# An antibody Fv against a Clostridium porci DUF5348 protein

The target is a DUF5348 domain-containing protein from Clostridium porci, possibly a single domain of it. Its site spans helices, strands and loops, where aromatic side chains lie among acidic ones.

Target sequence: MEVQKALTELTFFKKEIEEEILKLQELTYTKDERFLYSNITFIKSDLEYIAESIDYLNKPIVQTGYLHTEDGHIYIDDFLLQAGDCIEVFIDNEWVSVDIFYVRGQLQAEFLTSHLEEGTIPSRIRMTTEEFSLRQ

Starting antibody Fv: VH: EVQLQESGPGLVKPSETLSLTCTVSGDSIRNYYWNWIRQPPGRALEWMGYINYNGLTQYSLSLRSRITISRDTSKNQYSLRLSSVTAADTAMYYCALSDQLRRVLAYWGQGTTVTVSS VL: DIVLTQSPSSLSASVGDRVTITCRASESIIRRSRNYLHWFQQKPGKAPKLLIYLASALQSGVPSRFSGSGSGTDFTLTISSLQPEDFATYYCQQGIGGDWTFGQGTKLEIK

Computed backbone of the complex, before any changes:
Amino acid sequence: MEVQKALTELTFFKKEIEEEILKLQELTYTKDERFLYSNITFIKSDLEYIAESIDYLNKPIVQTGYLHTEDGHIYIDDFLLQAGDCIEVFIDNEWVSVDIFYVRGQLQAEFLTSHLEEGTIPSRIRMTTEEFSLRQ
Amino acid sequence: EVQLQESGPGLVKPSETLSLTCTVSGDSIRNYYWNWIRQPPGRALEWMGYINYNGLTQYSLSLRSRITISRDTSKNQYSLRLSSVTAADTAMYYCALSDQLRRVLAYWGQGTTVTVSS
Amino acid sequence: DIVLTQSPSSLSASVGDRVTITCRASESIIRRSRNYLHWFQQKPGKAPKLLIYLASALQSGVPSRFSGSGSGTDFTLTISSLQPEDFATYYCQQGIGGDWTFGQGTKLEIK
Repeated sequence: MEVQKALTELTFFKKEIEEEILKLQELTYTKDERFLYSNITFIKSDLEYIAESIDYLNKPIVQTGYLHTEDGHIYIDDFLLQAGDCIEVFIDNEWVSVDIFYVRGQLQAEFLTSHLEEGTIPSRIRMTTEEFSLRQ
Repeated sequence: EVQLQESGPGLVKPSETLSLTCTVSGDSIRNYYWNWIRQPPGRALEWMGYINYNGLTQYSLSLRSRITISRDTSKNQYSLRLSSVTAADTAMYYCALSDQLRRVLAYWGQGTTVTVSS
Repeated sequence: DIVLTQSPSSLSASVGDRVTITCRASESIIRRSRNYLHWFQQKPGKAPKLLIYLASALQSGVPSRFSGSGSGTDFTLTISSLQPEDFATYYCQQGIGGDWTFGQGTKLEIK
């Protein structure tokens, strides 16, 4: 199966996942059902994360370029990054997810503390059209 | 079931390097982020850093200049090196696993005490 | 650093009491619609034990008298009816980005 077809099929399956999540919001249980309740709650959390992951993979790549810092800011070429962004960087011949976050008032990129100044790391960011419009 | 065990010297001299190993059983080291956490006596927990399945590391800012985390996938082990130790590095040291999905420290070792003293 | 401030720092209570512990983050810890805030119990000489993850989800094997709530910056751990085994120190932990932090802890003692 081609990976794009697999993503399409997972995207349809996500709708069933979201329906199950809704059903699981109002669970009742007896004392004898505590183990089952706890495990179903754990499964619900996993389903929510799976749905989020499928949504992430469906976001278009809206910016590609090189990751660099300027005046305490982090950019992919001329696109300004914010804390909470998730980007993809190409290191050691593979794409790796990297979180953007603050440490002591300075913006950082996960895993890349010593490499940001070089400006040599290919990078890209995925966003919906709506998310991207708000960043322009 | 995943089990973790810390090992290494319990006593380290000032200015030397603290070195600990975490041995993992029950699962492959590949599927988790592998963390080190410490707790000085009577004090709060302090996250030190992690290594991911690709061998990439992330360290706390306060320790970044002194810490190295590495892994040996052939032995299901990962290690901590902390250089130039002082009495302030005396603590209980834990290894712990977190997953990428929940970003939570779900599995902990028993801990090992390291004392920095002449 | 995201600073997590727990209240109270210590607490005395009796078996059967309802106990509430709060954790306040210096900035929002919501990412992708999830609160990456977790609660741990630690007894002397033991490793921390996960109680609650993602603010409100109960970890497998944890009694239902433990519950978590809150969003954004303000979070609460509740124990609805204290048992003798619940006297311990409790920590919150945030797991966003690559700079994970713990609260200073709340010591729960028998009255």

HC and LC mark the binder's heavy and light chains, each numbered sequentially rather than by an antibody scheme. Every structure and binding effect described here is computed, and none is measured.

## 1. CDR-H2 and CDR-L3

With HC Asn54Gln and LC Gly97Asn, predicted binding is improved. Asn54 only grazes target Glu94 and Val96, whereas the longer glutamine hydrogen-bonds to Glu94. LC Asn97 rests against target Phe101, which glycine hardly reaches. Elsewhere, LC Arg31 gains a salt bridge to target Asp99, while LC Arg34 loses one to target Glu52. Extra reach may help at either position, and both mutations are carried forward.

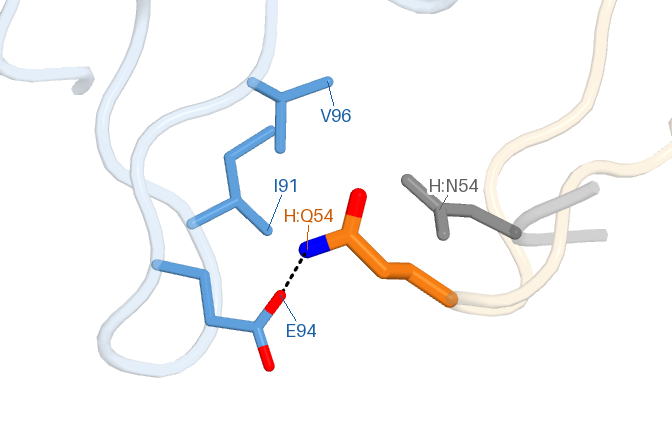
HC Asn54Gln near target Ile91, Glu94 and Val96, with the old side chain gray, the new one orange and target residues blue. Only one of the repeated predictions is pictured each time, with dashes for its possible hydrogen bonds; some don't hold up in repeat predictions, and the text doesn't count them.

## 2. CDR-H1 and CDR-H2

The candidate carrying HC Tyr33His and HC Gln58Lys is predicted to bind far worse than the best design so far. Both original residues lie against target Phe111, and Gln58 also touches target Glu110 and hydrogen-bonds to the Phe111 backbone. Lysine may be unable to replace that amide, but with no reliable complex modelled, the cause remains uncertain.

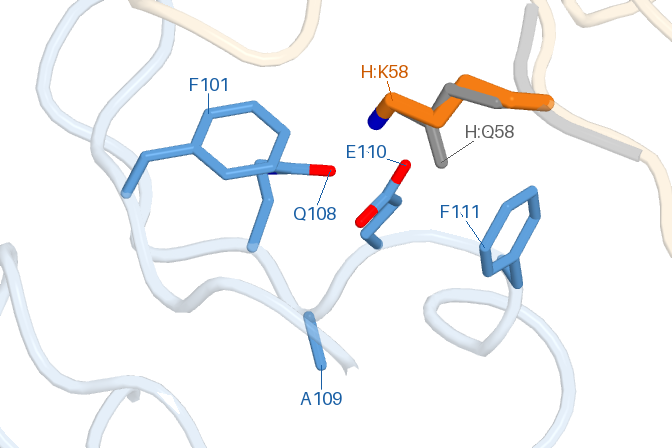
HC Gln58Lys, laid onto the earlier design's pose, near target Glu110 and Phe111.

## 3. CDR-L1

LC Arg31Ile and LC Arg34Phe together reduce predicted binding. Arg31 forms a salt bridge with target Asp99; isoleucine merely brushes target Gly84. Arg34 pairs with target Asp46 and lies on Tyr49, while phenylalanine sits against target Glu48, Tyr49 and Glu52. Nonpolar contact seems a poor exchange for positive charge on this acidic surface.

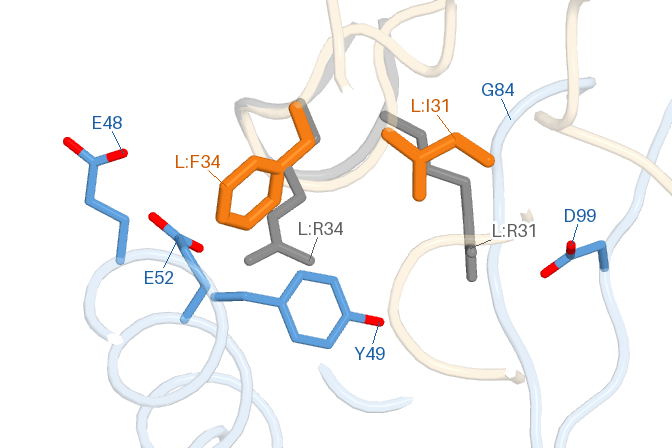
LC Arg34Phe and Arg31Ile, with the old binder laid onto the new pose, near target Glu48, Tyr49, Glu52 and Asp99.

## 4. CDR-L2

The next candidate, LC Ser56Gly with LC Ala57Gly, is predicted to bind better. Ser56 has no lasting target contact and Ala57 leans on target Phe42, which both glycines only skim. The benefit may be indirect, with a more pliable loop letting its neighbors settle: LC Arg32 now meets target Tyr49, and LC Ser33 hydrogen-bonds to the backbone of target Ser45. Both glycines join the best design so far.

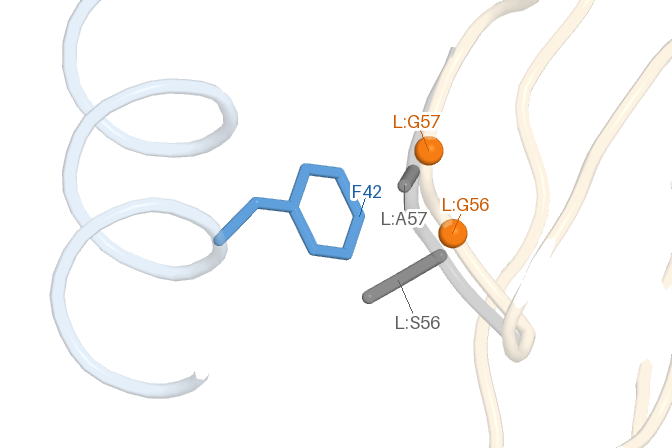
LC Ala57Gly and Ser56Gly beside target Phe42.

## 5. CDR-L1

Predicted binding is reduced by LC Arg34Gln with LC Tyr36Ser. Glutamine stays on target Tyr49 but trades the Asp46 salt bridge for a hydrogen bond to target Ser45. Serine gives up Tyr36's faint contact with Tyr49. HC Arg102 takes over the pairing with Asp46, which apparently does not compensate.

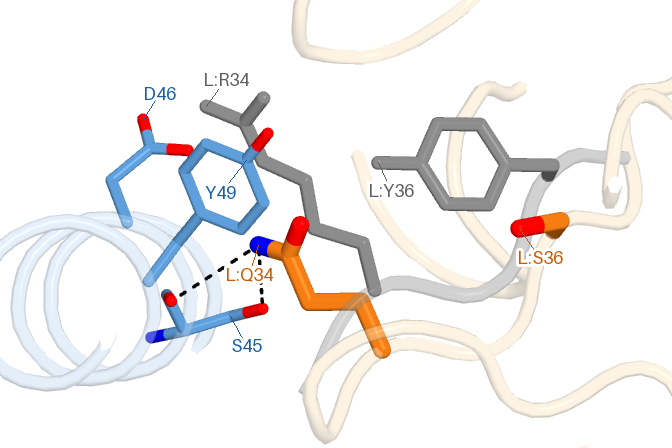
LC Arg34Gln and Tyr36Ser near target Ser45, Asp46 and Tyr49.

## 6. CDR-L1 and CDR-L3

Combining LC Ser33Tyr with LC Asp99Ile greatly reduces predicted binding. Tyr33 keeps the backbone hydrogen bond to target Ser45, but lies against Glu48 and Glu52 where serine hydrogen-bonds to Glu52. Isoleucine, though more hydrophobic, makes less contact with target Val103 than LC Asp99 does. HC Gln58 also lets go of target Glu110 and Phe111's backbone, suggesting a disturbance that spreads across the interface.

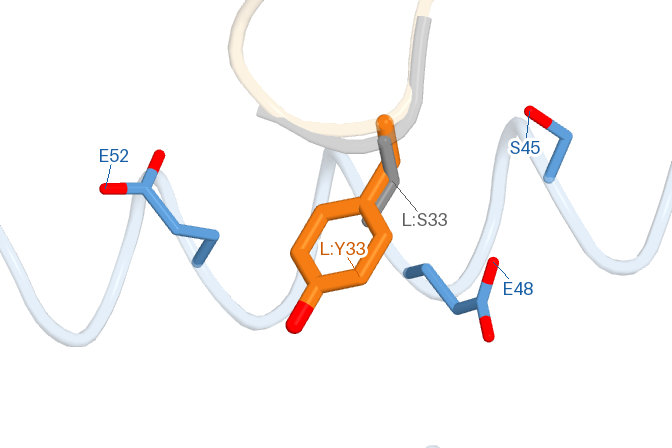
LC Ser33Tyr near target Ser45, Glu48 and Glu52.

## 7. CDR-H2, CDR-L1 and CDR-L3

A candidate with HC Leu56Asn, LC Arg32Gln and LC Asp99Leu is predicted to bind much worse. In the best design so far, Leu56 nestles against target Ile91 and Phe111, Arg32 meets target Tyr49 and hydrogen-bonds to Ser53, and LC Asp99 touches target Val103. A polar asparagine plausibly suits the hydrophobic patch poorly, but the candidate's placement is too uncertain to reveal new contacts.

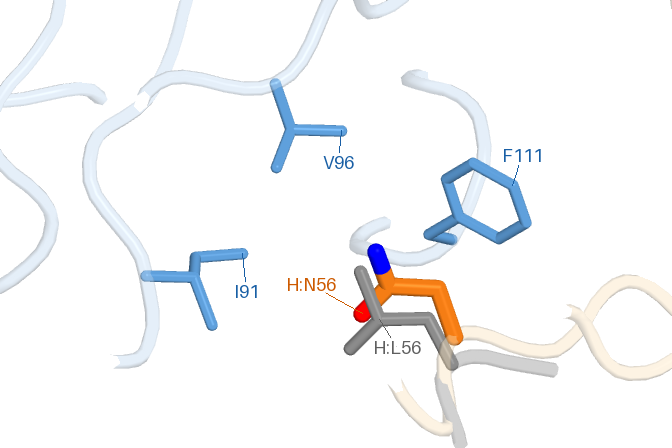
HC Leu56Asn, laid onto the earlier design's pose, near target Ile91, Val96 and Phe111.

## 8. CDR-L2 and CDR-L3

With LC Gly57Lys, LC Gly98Phe and LC Asp99Arg, predicted binding is sharply reduced. The glycines lie just within reach of target Phe42 and Phe101, respectively, so large side chains might crowd them. Arginine also reverses the charge beside target Val103. No dependable binding geometry emerges to test either idea.

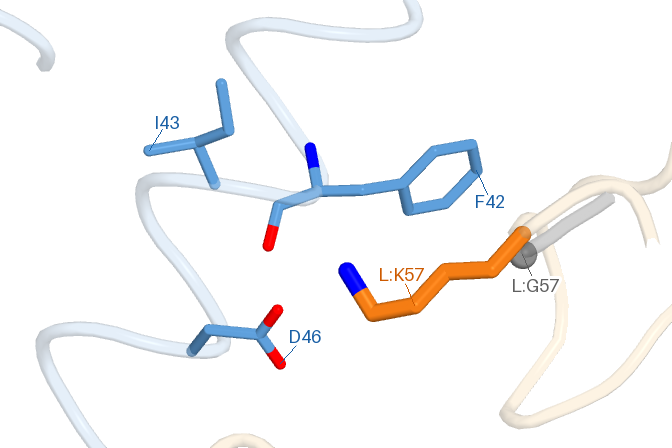
LC Gly57Lys, laid onto the earlier design's pose, near target Phe42, Ile43 and Asp46.

## 9. CDR-H2 and CDR-L2

HC Gln58Leu with LC Gly57Ser is predicted to bind far worse, and the model cannot place it with confidence. Leucine has no side-chain group to hydrogen-bond with the backbone of target Phe111, and serine adds a little bulk near target Phe42. Together with candidate 2, this points toward the Gln58 amide, although neither candidate isolates it.

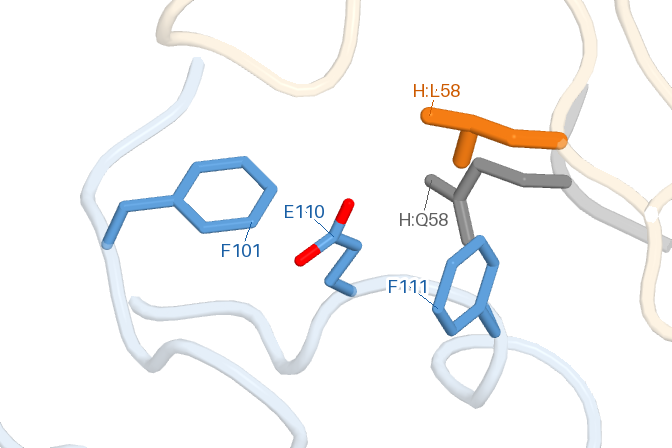
HC Gln58Leu near target Phe101, Glu110 and Phe111.

## 10. CDR-L2 and CDR-L3

Pairing LC Gly56Ser with LC Asp99Tyr leaves predicted binding greatly reduced. Neither new residue holds a target contact, so the light touch on Phe42 and the packing on Val103 both disappear. HC Gln58 again loses its hold on target Glu110 and the Phe111 backbone. Since Ser56 simply restores the starting residue, suspicion falls mainly on the loss of LC Asp99.

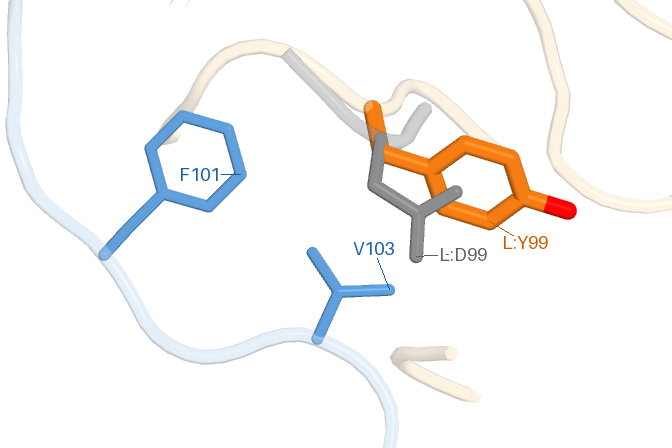
LC Asp99Tyr near target Phe101 and Val103.

## 11. CDR-H1, CDR-H2 and CDR-L1

Predicted binding is essentially unchanged by HC Tyr33Ala, HC Tyr50Val and LC Ser33Lys. Alanine leaves target Phe111; valine stays against it but forfeits the hydrogen bond to target Glu110. Lysine lies along target Glu48 and Glu52 without serine's hydrogen bonds. LC Arg34 loses its salt bridge to target Asp46, while HC Arg103 gains one to Glu110. Gains may offset losses, and the mutations are not kept.

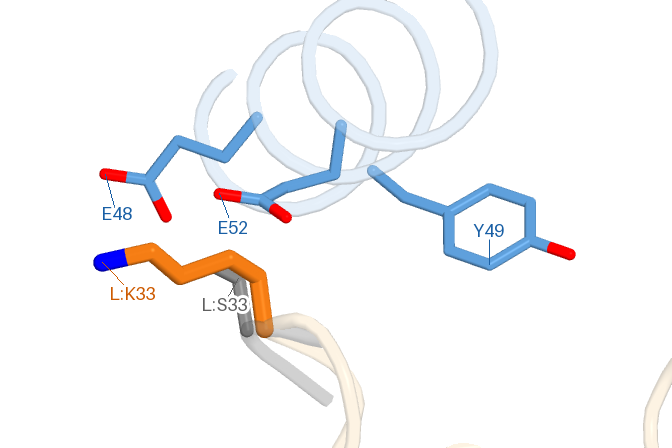
LC Ser33Lys near target Glu48, Tyr49 and Glu52.

## 12. CDR-H2, CDR-H3 and CDR-L1

The candidate with HC Tyr50Phe, HC Leu101Ile and LC Arg32Trp is predicted to bind worse. Phe50 stays on target Phe111 without bonding to Glu110, a loss that candidate 11 tolerates. Ile101, like leucine, scarcely reaches target Tyr49. Trp32 spreads over target Tyr49, Ser53 and Tyr56 but lacks arginine's charge and its hydrogen bond to Ser53, which may matter more than added surface.

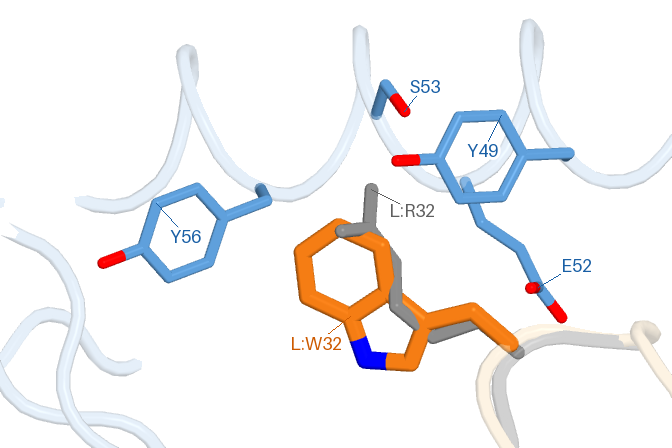
LC Arg32Trp near target Tyr49, Glu52, Ser53 and Tyr56.

## 13. CDR-H2 and CDR-L1

HC Tyr53Lys and LC Arg34Pro bring a large reduction in predicted binding. Tyr53 hydrogen-bonds to target Glu94, which lysine hardly contacts despite its complementary charge. Proline loses the salt bridge to target Asp46 and most of the contact with Tyr49. It may also distort the loop, since LC Arg32 slips off Tyr49 and approaches the like-charged target Lys59.

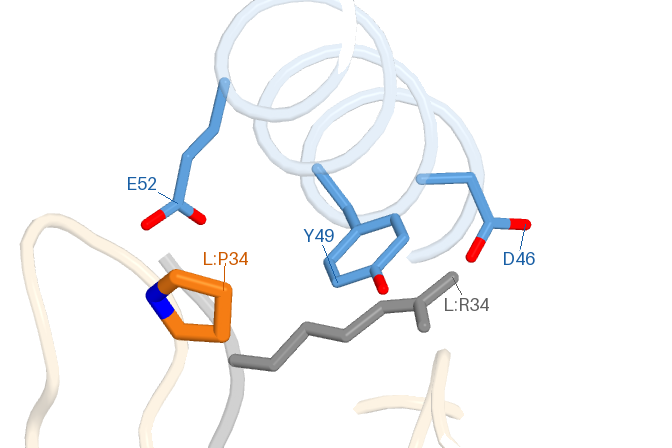
LC Arg34Pro near target Asp46, Tyr49 and Glu52.

## 14. CDR-H1 and CDR-H3

With HC Ile29Ser, HC Tyr32Asp and HC Leu101Asp, the candidate is predicted to bind better. Positions 29 and 32 have no persistent target contact before or after. Leu101 only grazes target Tyr49, whereas aspartate hydrogen-bonds to it, as suits a carboxylate meeting a phenolic hydroxyl. That bond is the visible explanation, though the other mutations could act indirectly. All three are carried forward.

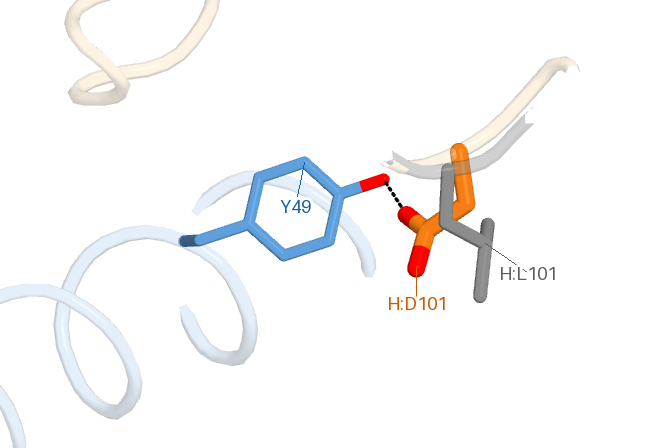
HC Leu101Asp beside target Tyr49.

## 15. CDR-H2 and CDR-H3

Predicted binding is much reduced with HC Leu56Val and HC Arg103His. The shorter valine keeps target Phe111 but no longer reaches Ile91. Histidine gives up the salt bridge to target Asp99 and only brushes Glu110. HC Gln54, now bonded to the Ile91 backbone in the best design so far, loses that bond too. Both hydrophobic reach and charge pairing may contribute.

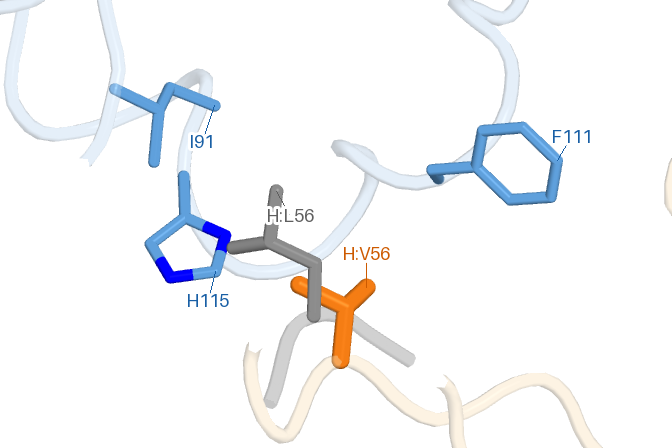
HC Leu56Val near target Ile91, Phe111 and His115.

## 16. CDR-H3 and CDR-L1

The combination of HC Asp101Asn and LC Tyr36Ile is predicted to bind worse. Asparagine still hydrogen-bonds to target Tyr49, though a neutral amide may do so less strongly. Isoleucine loses Tyr36's marginal contact with that ring, and LC Arg32 leaves target Tyr56. As candidate 5 also replaces Tyr36, that tyrosine may help support its loop.

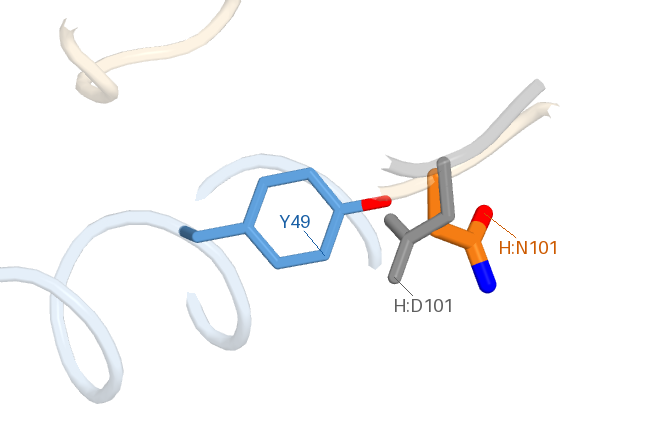
HC Asp101Asn beside target Tyr49.

## 17. CDR-H2

HC Gln54His with HC Leu56Gly reduces predicted binding. In place of glutamine's bond to the target Ile91 backbone, histidine touches Ile91 and Val96 and hydrogen-bonds to Asp92 and Glu94. Glycine, however, abandons Ile91 and almost loses target Phe111. HC Tyr33 also leaves Phe111, and HC Tyr50 and Tyr53 lose their hydrogen bonds. The richer contacts at position 54 apparently cannot repay these losses.

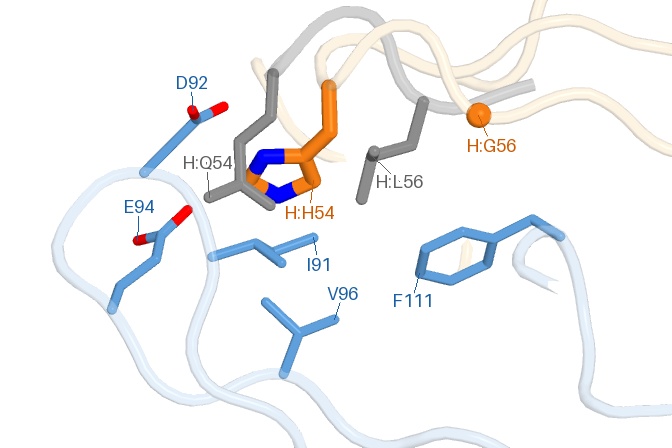
HC Gln54His and Leu56Gly near target Ile91, Asp92, Glu94, Val96 and Phe111.

## The resulting design

Candidate 14 is the best overall, with a confidently modelled interface and far better predicted binding than the start. It carries HC Ile29Ser, Tyr32Asp, Asn54Gln and Leu101Asp, and LC Ser56Gly, Ala57Gly and Gly97Asn.

Final sequence: VH: EVQLQESGPGLVKPSETLSLTCTVSGDSSRNDYWNWIRQPPGRALEWMGYINYQGLTQYSLSLRSRITISRDTSKNQYSLRLSSVTAADTAMYYCALSDQDRRVLAYWGQGTTVTVSS VL: DIVLTQSPSSLSASVGDRVTITCRASESIIRRSRNYLHWFQQKPGKAPKLLIYLAGGLQSGVPSRFSGSGSGTDFTLTISSLQPEDFATYYCQQGINGDWTFGQGTKLEIK

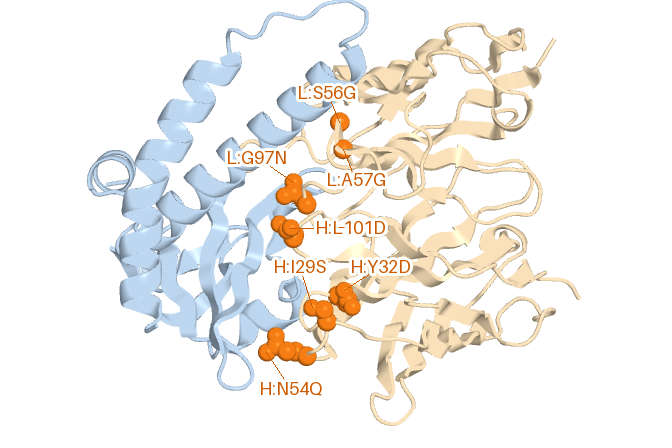
The whole final complex, target pale blue and binder pale orange, with side chains that differ from the start as orange spheres.

## What the target asks of a binder

Because mutations always come in groups here, preferences at single positions are inferences.

Around target Ile91 and Phe111, the predictions favor a full-sized hydrophobic leucine at HC 56, flanked by glutamines at HC 54 and 58 that hydrogen-bond to the target backbone. HC Tyr33 and Tyr50 also cover Phe111 but appear more replaceable. Nearby, HC Tyr53 supplies a hydrogen bond to target Glu94.

At target Tyr49, they favor a hydrogen-bonding aspartate at HC 101 and arginines at LC 32 and 34, which lie against the ring amid acidic neighbors, with LC Tyr36 retained. Target Asp99 pairs with arginines at HC 103 and LC 31. Glycines suit LC 56 and 57 near target Phe42, and asparagine suits LC 97 against target Phe101. LC Asp99, beside target Val103, is worth keeping: every candidate replacing it is predicted to bind far worse, although its contact does not explain why.

The predictions disfavor shrinking HC Leu56, replacing HC Gln58, exchanging the interface arginines for neutral residues, and adding bulk to the CDR-L3 tip.